# Designing a minibinder for the XisI protein

The target is the XisI protein from the Terrabacteria group.

Target sequence: MEQIERYRQIIRQMIETYAAIRPSRGEIEIETIFDAGNDHYELIYSGWNGPYRIHGSVLHVDIRNGKVWIQHDGTEDGIAEELVDAGIPREHIVLAFKPPAIRPHTDFAVA

Starting binder sequence: DEEKEFKEAKKLIRKVLKKELKKRKGSKLVIFGFPQPDEDGDYVFVVFAFLINKENPKDQESYIFIYKNGKLKELKNYV

Folding the sequences together gives this model.
Amino acid sequence: MEQIERYRQIIRQMIETYAAIRPSRGEIEIETIFDAGNDHYELIYSGWNGPYRIHGSVLHVDIRNGKVWIQHDGTEDGIAEELVDAGIPREHIVLAFKPPAIRPHTDFAVA
Amino acid sequence: DEEKEFKEAKKLIRKVLKKELKKRKGSKLVIFGFPQPDEDGDYVFVVFAFLINKENPKDQESYIFIYKNGKLKELKNYV
């Protein structure tokens, strides 16, 4: 319980850091979703850049069974090491954006 | 497939921005891609790339690229 609340705080703070990164062009809204009840944490871009549709997940992190699941990030290893540096053990981080067959070959948890 | 094409887009962006990333010591490259509707069956992405200082995230450079059919083009126009 105390550990999970600490993970929630770390994840929220990291996402807020990336939410502060603002595209200099376009009519793009930067939206955070912090659903602590179900432990879904997401950063979304939504809008337009001229004729181009900009809509989708920028970062998506869940907490499942006491571990942090990185469902999506822009750089595969970028936020995982940030989470380690913030105090989340490697064995509690799952690179969910990698196929399960590949995860045993990383320094992170399989599930 | 779409995932394979997006991996190629990221690879090209890393090559294009390699020199700029080296100039910005302590920074990392962050890439976000957004698929576009395409009637020709081609894979098209609008891709945001950021060079972000790890110690000071407000210290950043941003780029927008269009990836289509193995080719990358930077969008430099004002909006």
């Amino acid at each position: 319980m105390e550990q999970i609340e600490r993970y929630r705080q770390i994840i929220r703070q990291m996402i807020e850091t990336y939410a502060a990164i603002r595209p200099s062009r376009g009519e793009i809204e930067i939206e955070t979703i912090f659903d602590a009840g179900n432990d879904h944490y997401e950063l979304i871009y939504s809008g337009w850049n001229g004729p181009y549709r900009i809509h989708g997940s920028v970062l998506h992190v869940d907490i499942r069974n006491g571990k942090v699941w990185i469902q999506h990030d822009g750089t595969e290893d970028g936020i995982a090491e940030e989470l380690v540096d913030a105090g989340i053990p490697r064995e509690h981080i799952v690179l969910a954006f990698k196929p399960p067959a590949i995860r045993p070959h990383t320094d992170f948890a399989v599930a | 497939d779409e995932e394979k094409e997006f991996k190629e887009a990221k690879k090209l962006i890393r090559k294009v921005l390699k020199k700029e990333l080296k100039k910005r010591k302590g920074s990392k490259l962050v890439i976000f891609g957004f698929p576009q509707p395409d009637e020709d069956g081609d894979y098209v992405f609008v891709v945001f790339a950021f060079l972000i200082n790890k110690e000071n995230p407000k210290d950043q450079e941003s780029y927008i690229f269009i990836y289509k059919n193995g080719k990358l083009k930077e969008l430099k126009n004002y909006v």

Every structure and binding outcome here is a computed prediction, not an assay result.

## L29S, I31T, P57T and Q60W

In the starting binder, our first template, Ile31 grazes target Gly74 and Thr75, Gln60 grazes Ala20 through Arg22, and Leu29 and Pro57 make no lasting contact. Is a design with L29S, I31T, P57T and Q60W predicted to bind more tightly?

No, far less tightly, and it finds no reliable pose. Making two hydrophobic strand residues polar may weaken the fold, but no single substitution can be blamed.

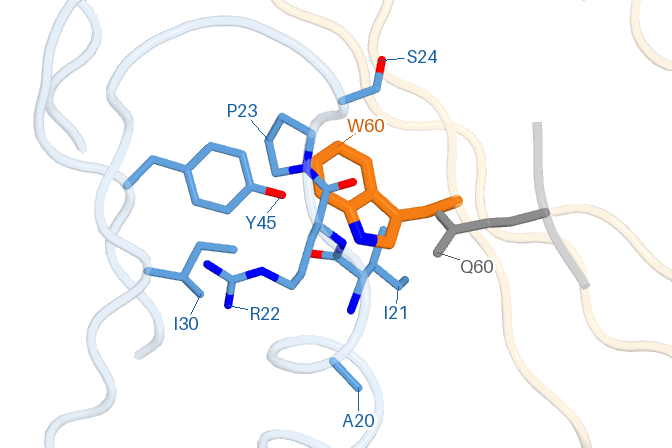
Q60W overlaid on the earlier pose near target Ala20 through Ser24, with the old side chain gray, the new one orange and target residues blue. The close-ups each come from a single predicted structure, whose polar contacts are dashed; a bond that most other predictions lack is treated as absent in the text.

## V79L

The binder's last residue, Val79, brushes target Arg25 and Gly26. Where does V79L land relative to the template?

On par, in the prediction. Leucine holds no lasting contact, so its extra bulk appears to go unused.

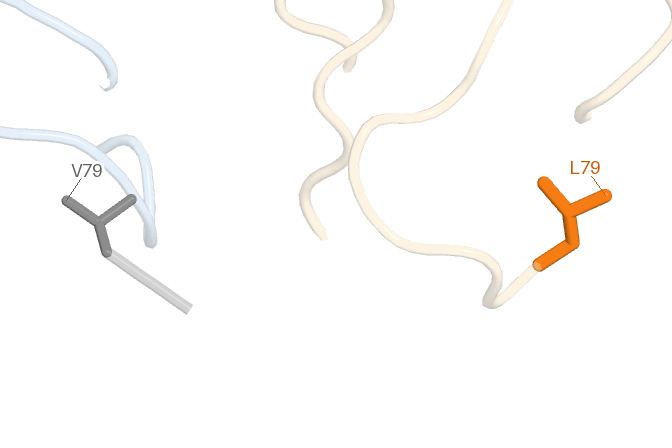
V79L, with the old binder overlaid on the new pose and no target residue close enough to draw.

## L75F

Binder loop residue Leu75 rests against target Tyr52, and its backbone hydrogen-bonds to Arg25. Could L75F strengthen binding?

Predicted binding stays level. Phenylalanine touches Asn49 and Tyr52 but loses the hydrogen bond, perhaps an even trade.

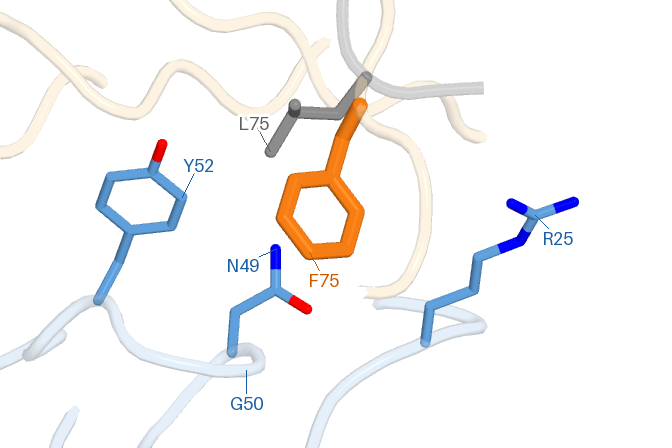
L75F beside target Arg25, Asn49, Gly50 and Tyr52.

## V44E

Val44, on the binder's second strand, has no persistent target contact. Does V44E help, hurt or make no difference?

It helps greatly in the prediction and becomes the template. Glu44 makes no lasting contact either, so local contacts do not explain the gain. Elsewhere, binder Glu3 meets target Phe97 and forms a salt bridge with Lys98, while binder Lys28 loses its bonds to Tyr18 and Glu82. The binder may be seated differently.

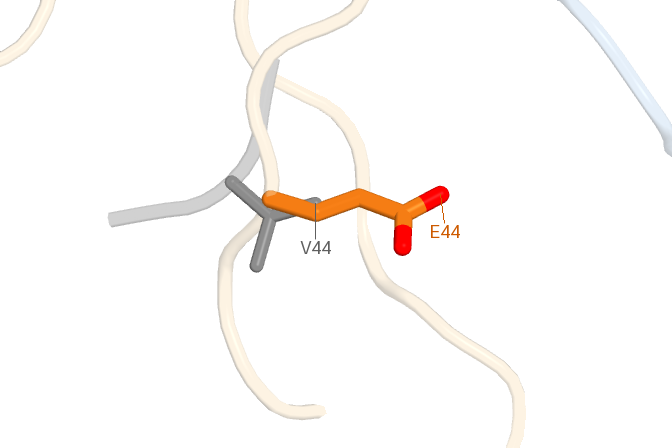
V44E, with the old binder overlaid on the new pose and no target residue near enough to show.

## F34Y

Phe34, on the binder's first strand, lies against target Tyr45 and the stretch from Ile54 to Val58. Is the F34Y design expected to bind more tightly than the template?

No, less tightly. Tyrosine hydrogen-bonds to the His55 backbone but loses Tyr45, Ile54 and Val58. Its hydroxyl probably keeps the ring from settling among these hydrophobic side chains.

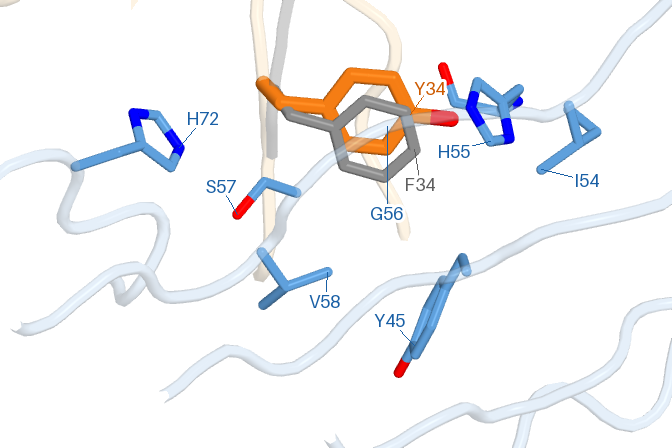
F34Y among target Tyr45, Ile54 through Val58, and His72.

## F34N

Where does F34N land, with a small amide replacing that same ring against target Tyr45 and Ile54 through Val58?

Far below the template in predicted binding. Asparagine reaches only Gly56, and is probably too short and polar to cover the patch.

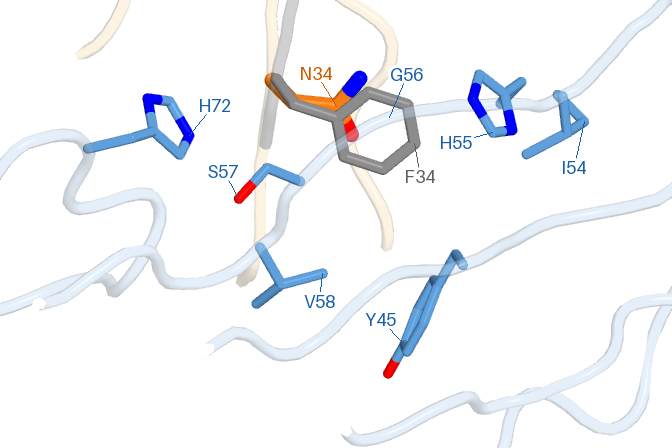
F34N among target Tyr45, Ile54 through Val58, and His72.

## Y63W

Tyr63, on the binder's third strand, leans against target Arg25. Could Y63W improve binding?

Modelled binding is about unchanged. Tryptophan also leans on Arg25, suggesting that either aromatic ring serves there.

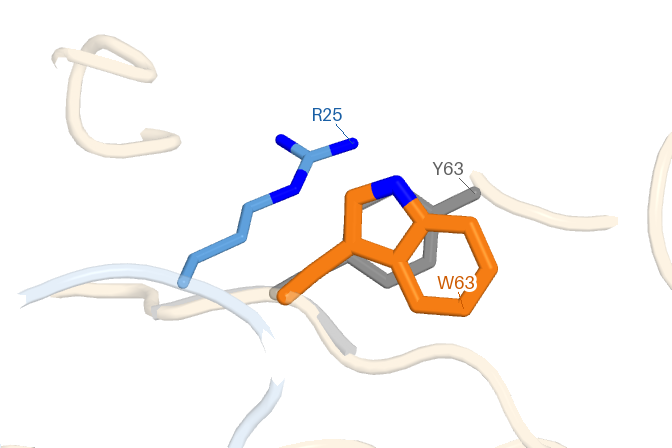
Y63W next to target Arg25.

## E3R, R14I, I52V and L75A

On the binder's first helix, Glu3 touches target Phe97 and pairs with Lys98, while Arg14 pairs with Glu76. Binder Ile52 meets Ile21, and Leu75 meets Asn49 and Tyr52. What do E3R, R14I, I52V and L75A do together?

They hurt predicted binding badly. Both salt bridges vanish, although Ile14 still touches Glu76 and Val52 keeps Ile21. Ala75 only skims Arg25. Lost charge pairing and lost loop contact could both contribute.

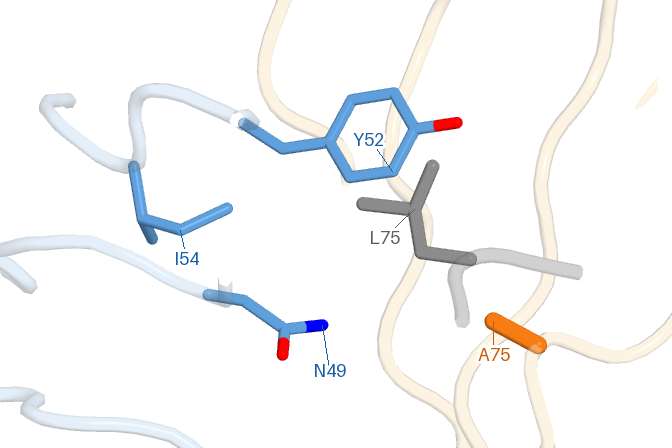
L75A near target Asn49, Tyr52 and Ile54.

## V79N

In the current template, Val79 has no lasting hold on the target. Is the V79N design predicted to bind more tightly?

Yes, and it becomes the template. Asn79 lies against target Arg25 and hydrogen-bonds to the Gly26 backbone. An amide can satisfy exposed backbone groups as valine and leucine cannot, which likely explains the gain.

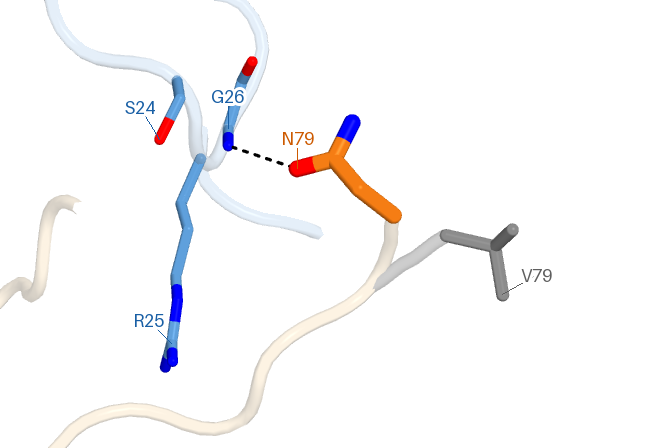
V79N beside target Ser24, Arg25 and Gly26.

## F32L

Phe32, on the binder's first strand, touches target Tyr18, Ile21, Tyr45, Val58 and Thr75. Where does F32L land?

Level with the template in the prediction. Leucine gives up Ile21 and Tyr45 but keeps the rest, so this site seems to need hydrophobic bulk more than a ring.

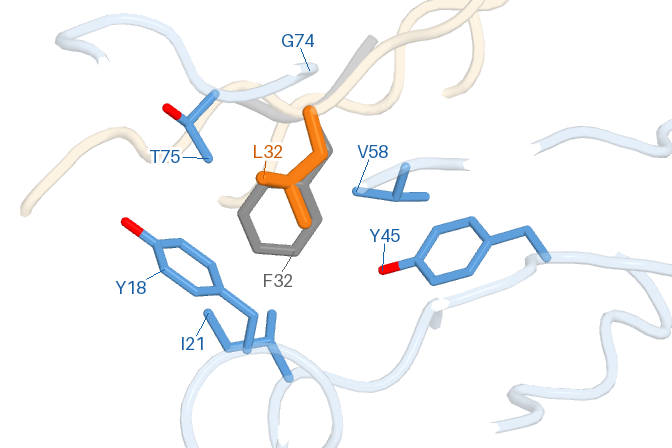
F32L among target Tyr18, Ile21, Tyr45, Val58, Gly74 and Thr75.

## F6M, K10N, F34Y and Y78V

Binder Phe6 touches target Gly74 and Thr75, and Lys10 hydrogen-bonds to the Glu76 backbone. Phe34 covers its patch around Ile54, and Tyr78 lies along Asn49 through Pro51. Could F6M, K10N, F34Y and Y78V boost binding?

No, they likely reduce it. Met6 only grazes Gly74, Val78 keeps just Gly50, and Asn10 bonds to Glu76. Tyr34 again loses Tyr45 and Ile54. F34Y is unfavorable alone, but the others' share is unknown.

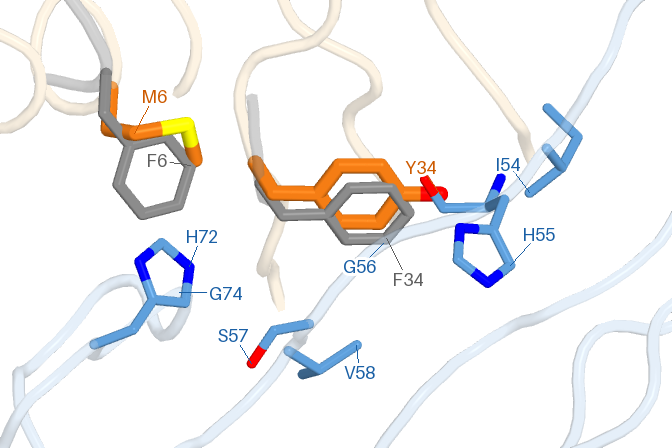
F34Y and F6M with target Ile54 through Val58, His72 and Gly74.

## E2R

Glu2, at the start of the binder's first helix, brushes target His72. Is E2R helpful, harmful or neutral?

Neutral, as computed. Arginine makes no lasting contact, so charge here seems to matter little.

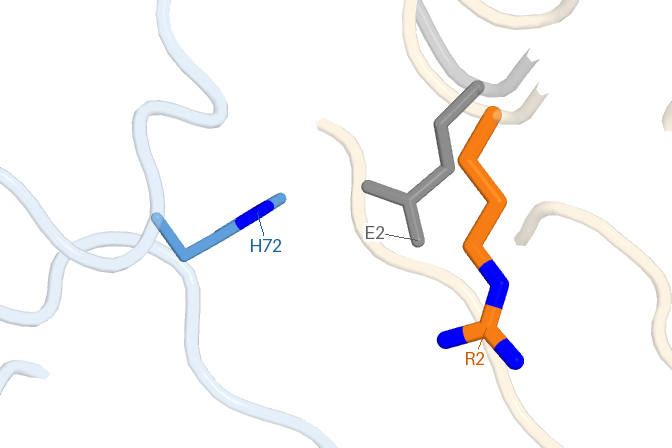
E2R near target His72.

## S62D

Ser62, on the binder's third strand, hydrogen-bonds with target Ser24 and Arg25. Should the S62D design bind more tightly than the template?

No, it is predicted to bind about as tightly. Aspartate keeps bonds to both and nestles against Pro23 and Ser24, while binder Tyr63 and Ile64 lose Arg25. Either short polar side chain appears to suit this loop.

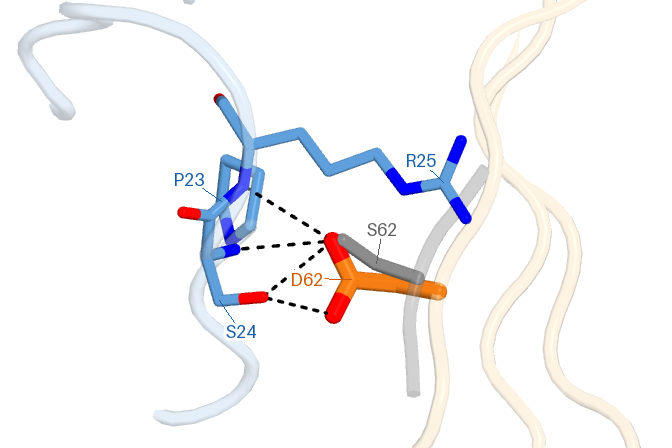
S62D beside target Pro23, Ser24 and Arg25.

## L29M

Leu29, on the binder's first strand, only skims target Glu76. Where does L29M fall?

On par with the template in predicted binding. Methionine skims Glu76 too, as might be expected of a conservative swap at the interface's edge.

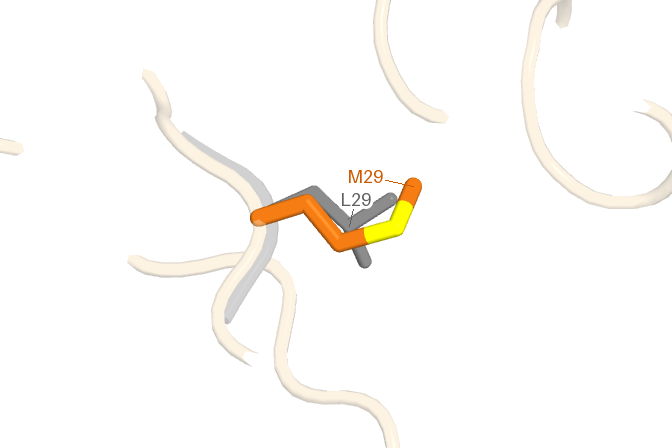
L29M, with no target residue close enough to draw.

## I31L, F32L, G33S and E44Q

Binder Ile31 and Gly33 pair their backbones with target Glu76 and Gly74. Phe32 fills the site around Val58, and Glu44 now hydrogen-bonds to Tyr52. Could I31L, F32L, G33S and E44Q strengthen binding?

Predicted binding stays level. Leu31 loses its backbone bond, Leu32 covers less, and Gln44 lets go of Tyr52, while Ser33 adds a bond to the Gly74 backbone. The changes may offset one another, but the charge at binder position 44 does not look essential.

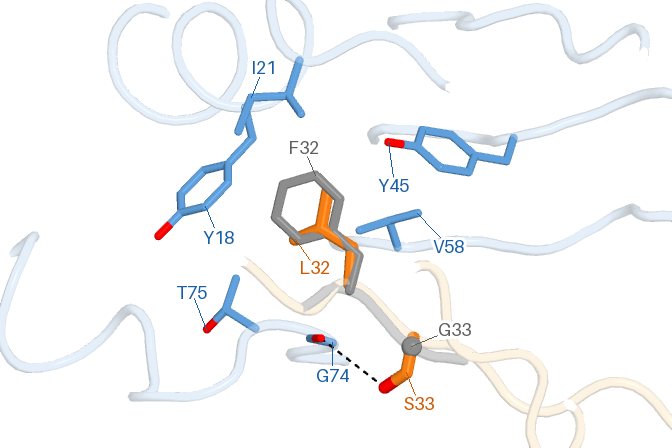
F32L and G33S with target Tyr18, Ile21, Tyr45, Val58, Gly74 and Thr75.

## E2F, I31L, G33A and S62D

Binder Glu2 brushes target His72, Ile31 and Gly33 bond to the backbone at Glu76 and Gly74, and Ser62 holds Ser24 and Arg25. Do E2F, I31L, G33A and S62D help or hurt?

They help predicted binding, and this design becomes the template. Phe2 rests on His72 and Gly74, Leu31 and Ala33 preserve the backbone pairing, and Asp62 adds contact with Pro23. Binder Lys10 also forms a salt bridge with Glu76. The new ring is a plausible contributor, since S62D alone is neutral, but nothing isolates it.

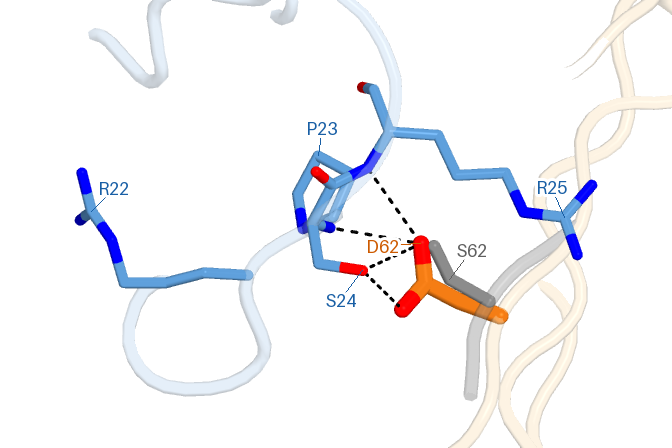
S62D beside target Arg22 through Arg25.

## F2Y, E3T, F6E and D62S

Binder Phe2 touches target His72 and Gly74, Glu3 meets Phe97 and Lys98, Phe6 touches Thr75 and Glu76, and Asp62 holds Pro23 through Arg25. Is a design with F2Y, E3T, F6E and D62S predicted to bind more tightly?

No, less tightly. Tyr2 and Thr3 lose hold, Glu6 only grazes Asp73 through Thr75, and binder Lys10 loses its salt bridge. Ser62 still bonds to the loop and has served as well as aspartate, so the helix substitutions are the likelier cause.

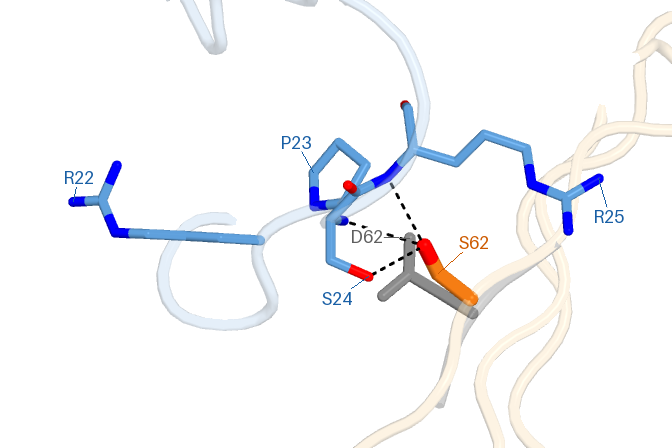
D62S beside target Arg22 through Arg25.

## F2E, F34Y, V46I and D62Q

Binder Phe2 sits on target His72 and Gly74, Phe34 covers Tyr45 and Ile54 through Val58, Val46 touches Ile54, and Asp62 holds Pro23 through Arg25. Where do F2E, F34Y, V46I and D62Q leave the design?

Far below the template in predicted binding. Glu2 loses contact, Tyr34 retains only His55 and Gly56, and Ile46 shifts to Tyr52. Gln62 keeps bonds to the loop's backbone but fewer overall. The other losses may compound the cost of F34Y.

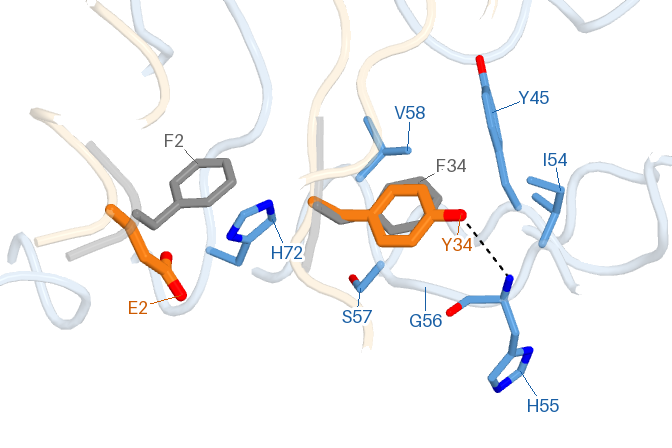
F34Y and F2E with target Tyr45, Ile54 through Val58, and His72.

## R14N, F34S, Q36H and I64M

Binder Arg14 grazes target Glu76, Phe34 covers the patch around Ile54, Gln36 hydrogen-bonds to the Arg53 and His55 backbone, and Ile64 touches Asn49. Could R14N, F34S, Q36H and I64M improve binding?

No, predicted binding drops sharply. Ser34 only bonds to the Ser57 backbone, His36 loses the glutamine's bonds, and Asn14 touches nothing, though Met64 gains Arg25 and Ile28. As with F34N, an uncovered hydrophobic patch is a likely cause, but it is not isolated here.

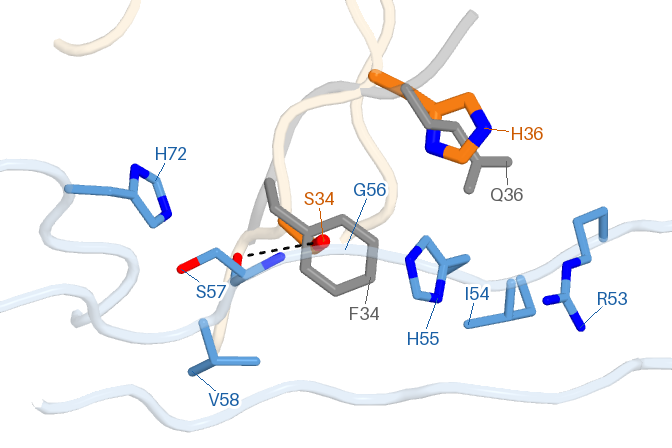
F34S and Q36H with target Arg53 through Val58 and His72.

## The resulting design

The best design carries V44E, V79N and the group E2F, I31L, G33A and S62D. It is predicted to bind far better than the starting binder, with a confidently modelled interface.

Final binder sequence: DFEKEFKEAKKLIRKVLKKELKKRKGSKLVLFAFPQPDEDGDYEFVVFAFLINKENPKDQEDYIFIYKNGKLKELKNYN

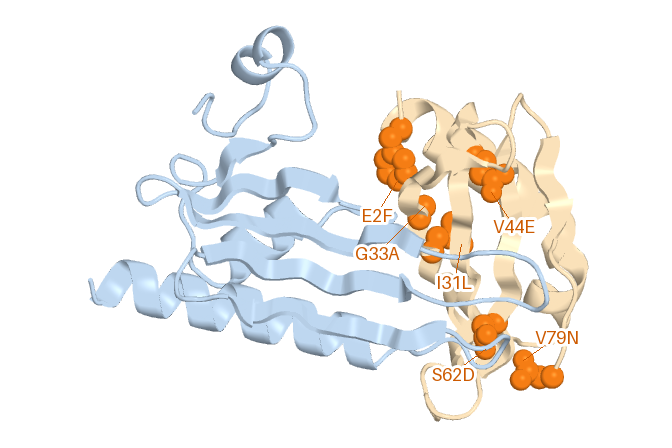
The whole final complex, with the target pale blue, the binder pale orange and side chains that differ from the start as orange spheres.

## What does XisI want from a binder?

The predictions favor a hydrophobic sheet face. Binder Phe34 is the clearest requirement, covering target Tyr45 and Ile54 through Val58. Binder position 32 accepts phenylalanine or leucine, while Phe48, Phe50 and Ile52 extend the face toward target Ile21, Pro23 and Ile28. Binder positions 31 and 33 pair their backbones with target Glu76 and Gly74.

Around that face, the predictions favor polar partners for the target's Ser24 to Gly26 loop: serine or aspartate at binder position 62, and asparagine at 79. Glutamate is preferred to valine at binder position 44, for reasons that remain unclear. On the binder's helix, the favored design has rings at 2 and 6, Glu3 facing target Lys98 and Lys10 facing target Glu76, though the evidence comes mostly from grouped substitutions.

The predictions argue most clearly against a hydroxyl-bearing ring or a small polar residue at binder position 34, even when it adds a hydrogen bond. They also disfavor stripping several helix contacts at once, and show no gain from larger side chains at binder positions 63 and 75.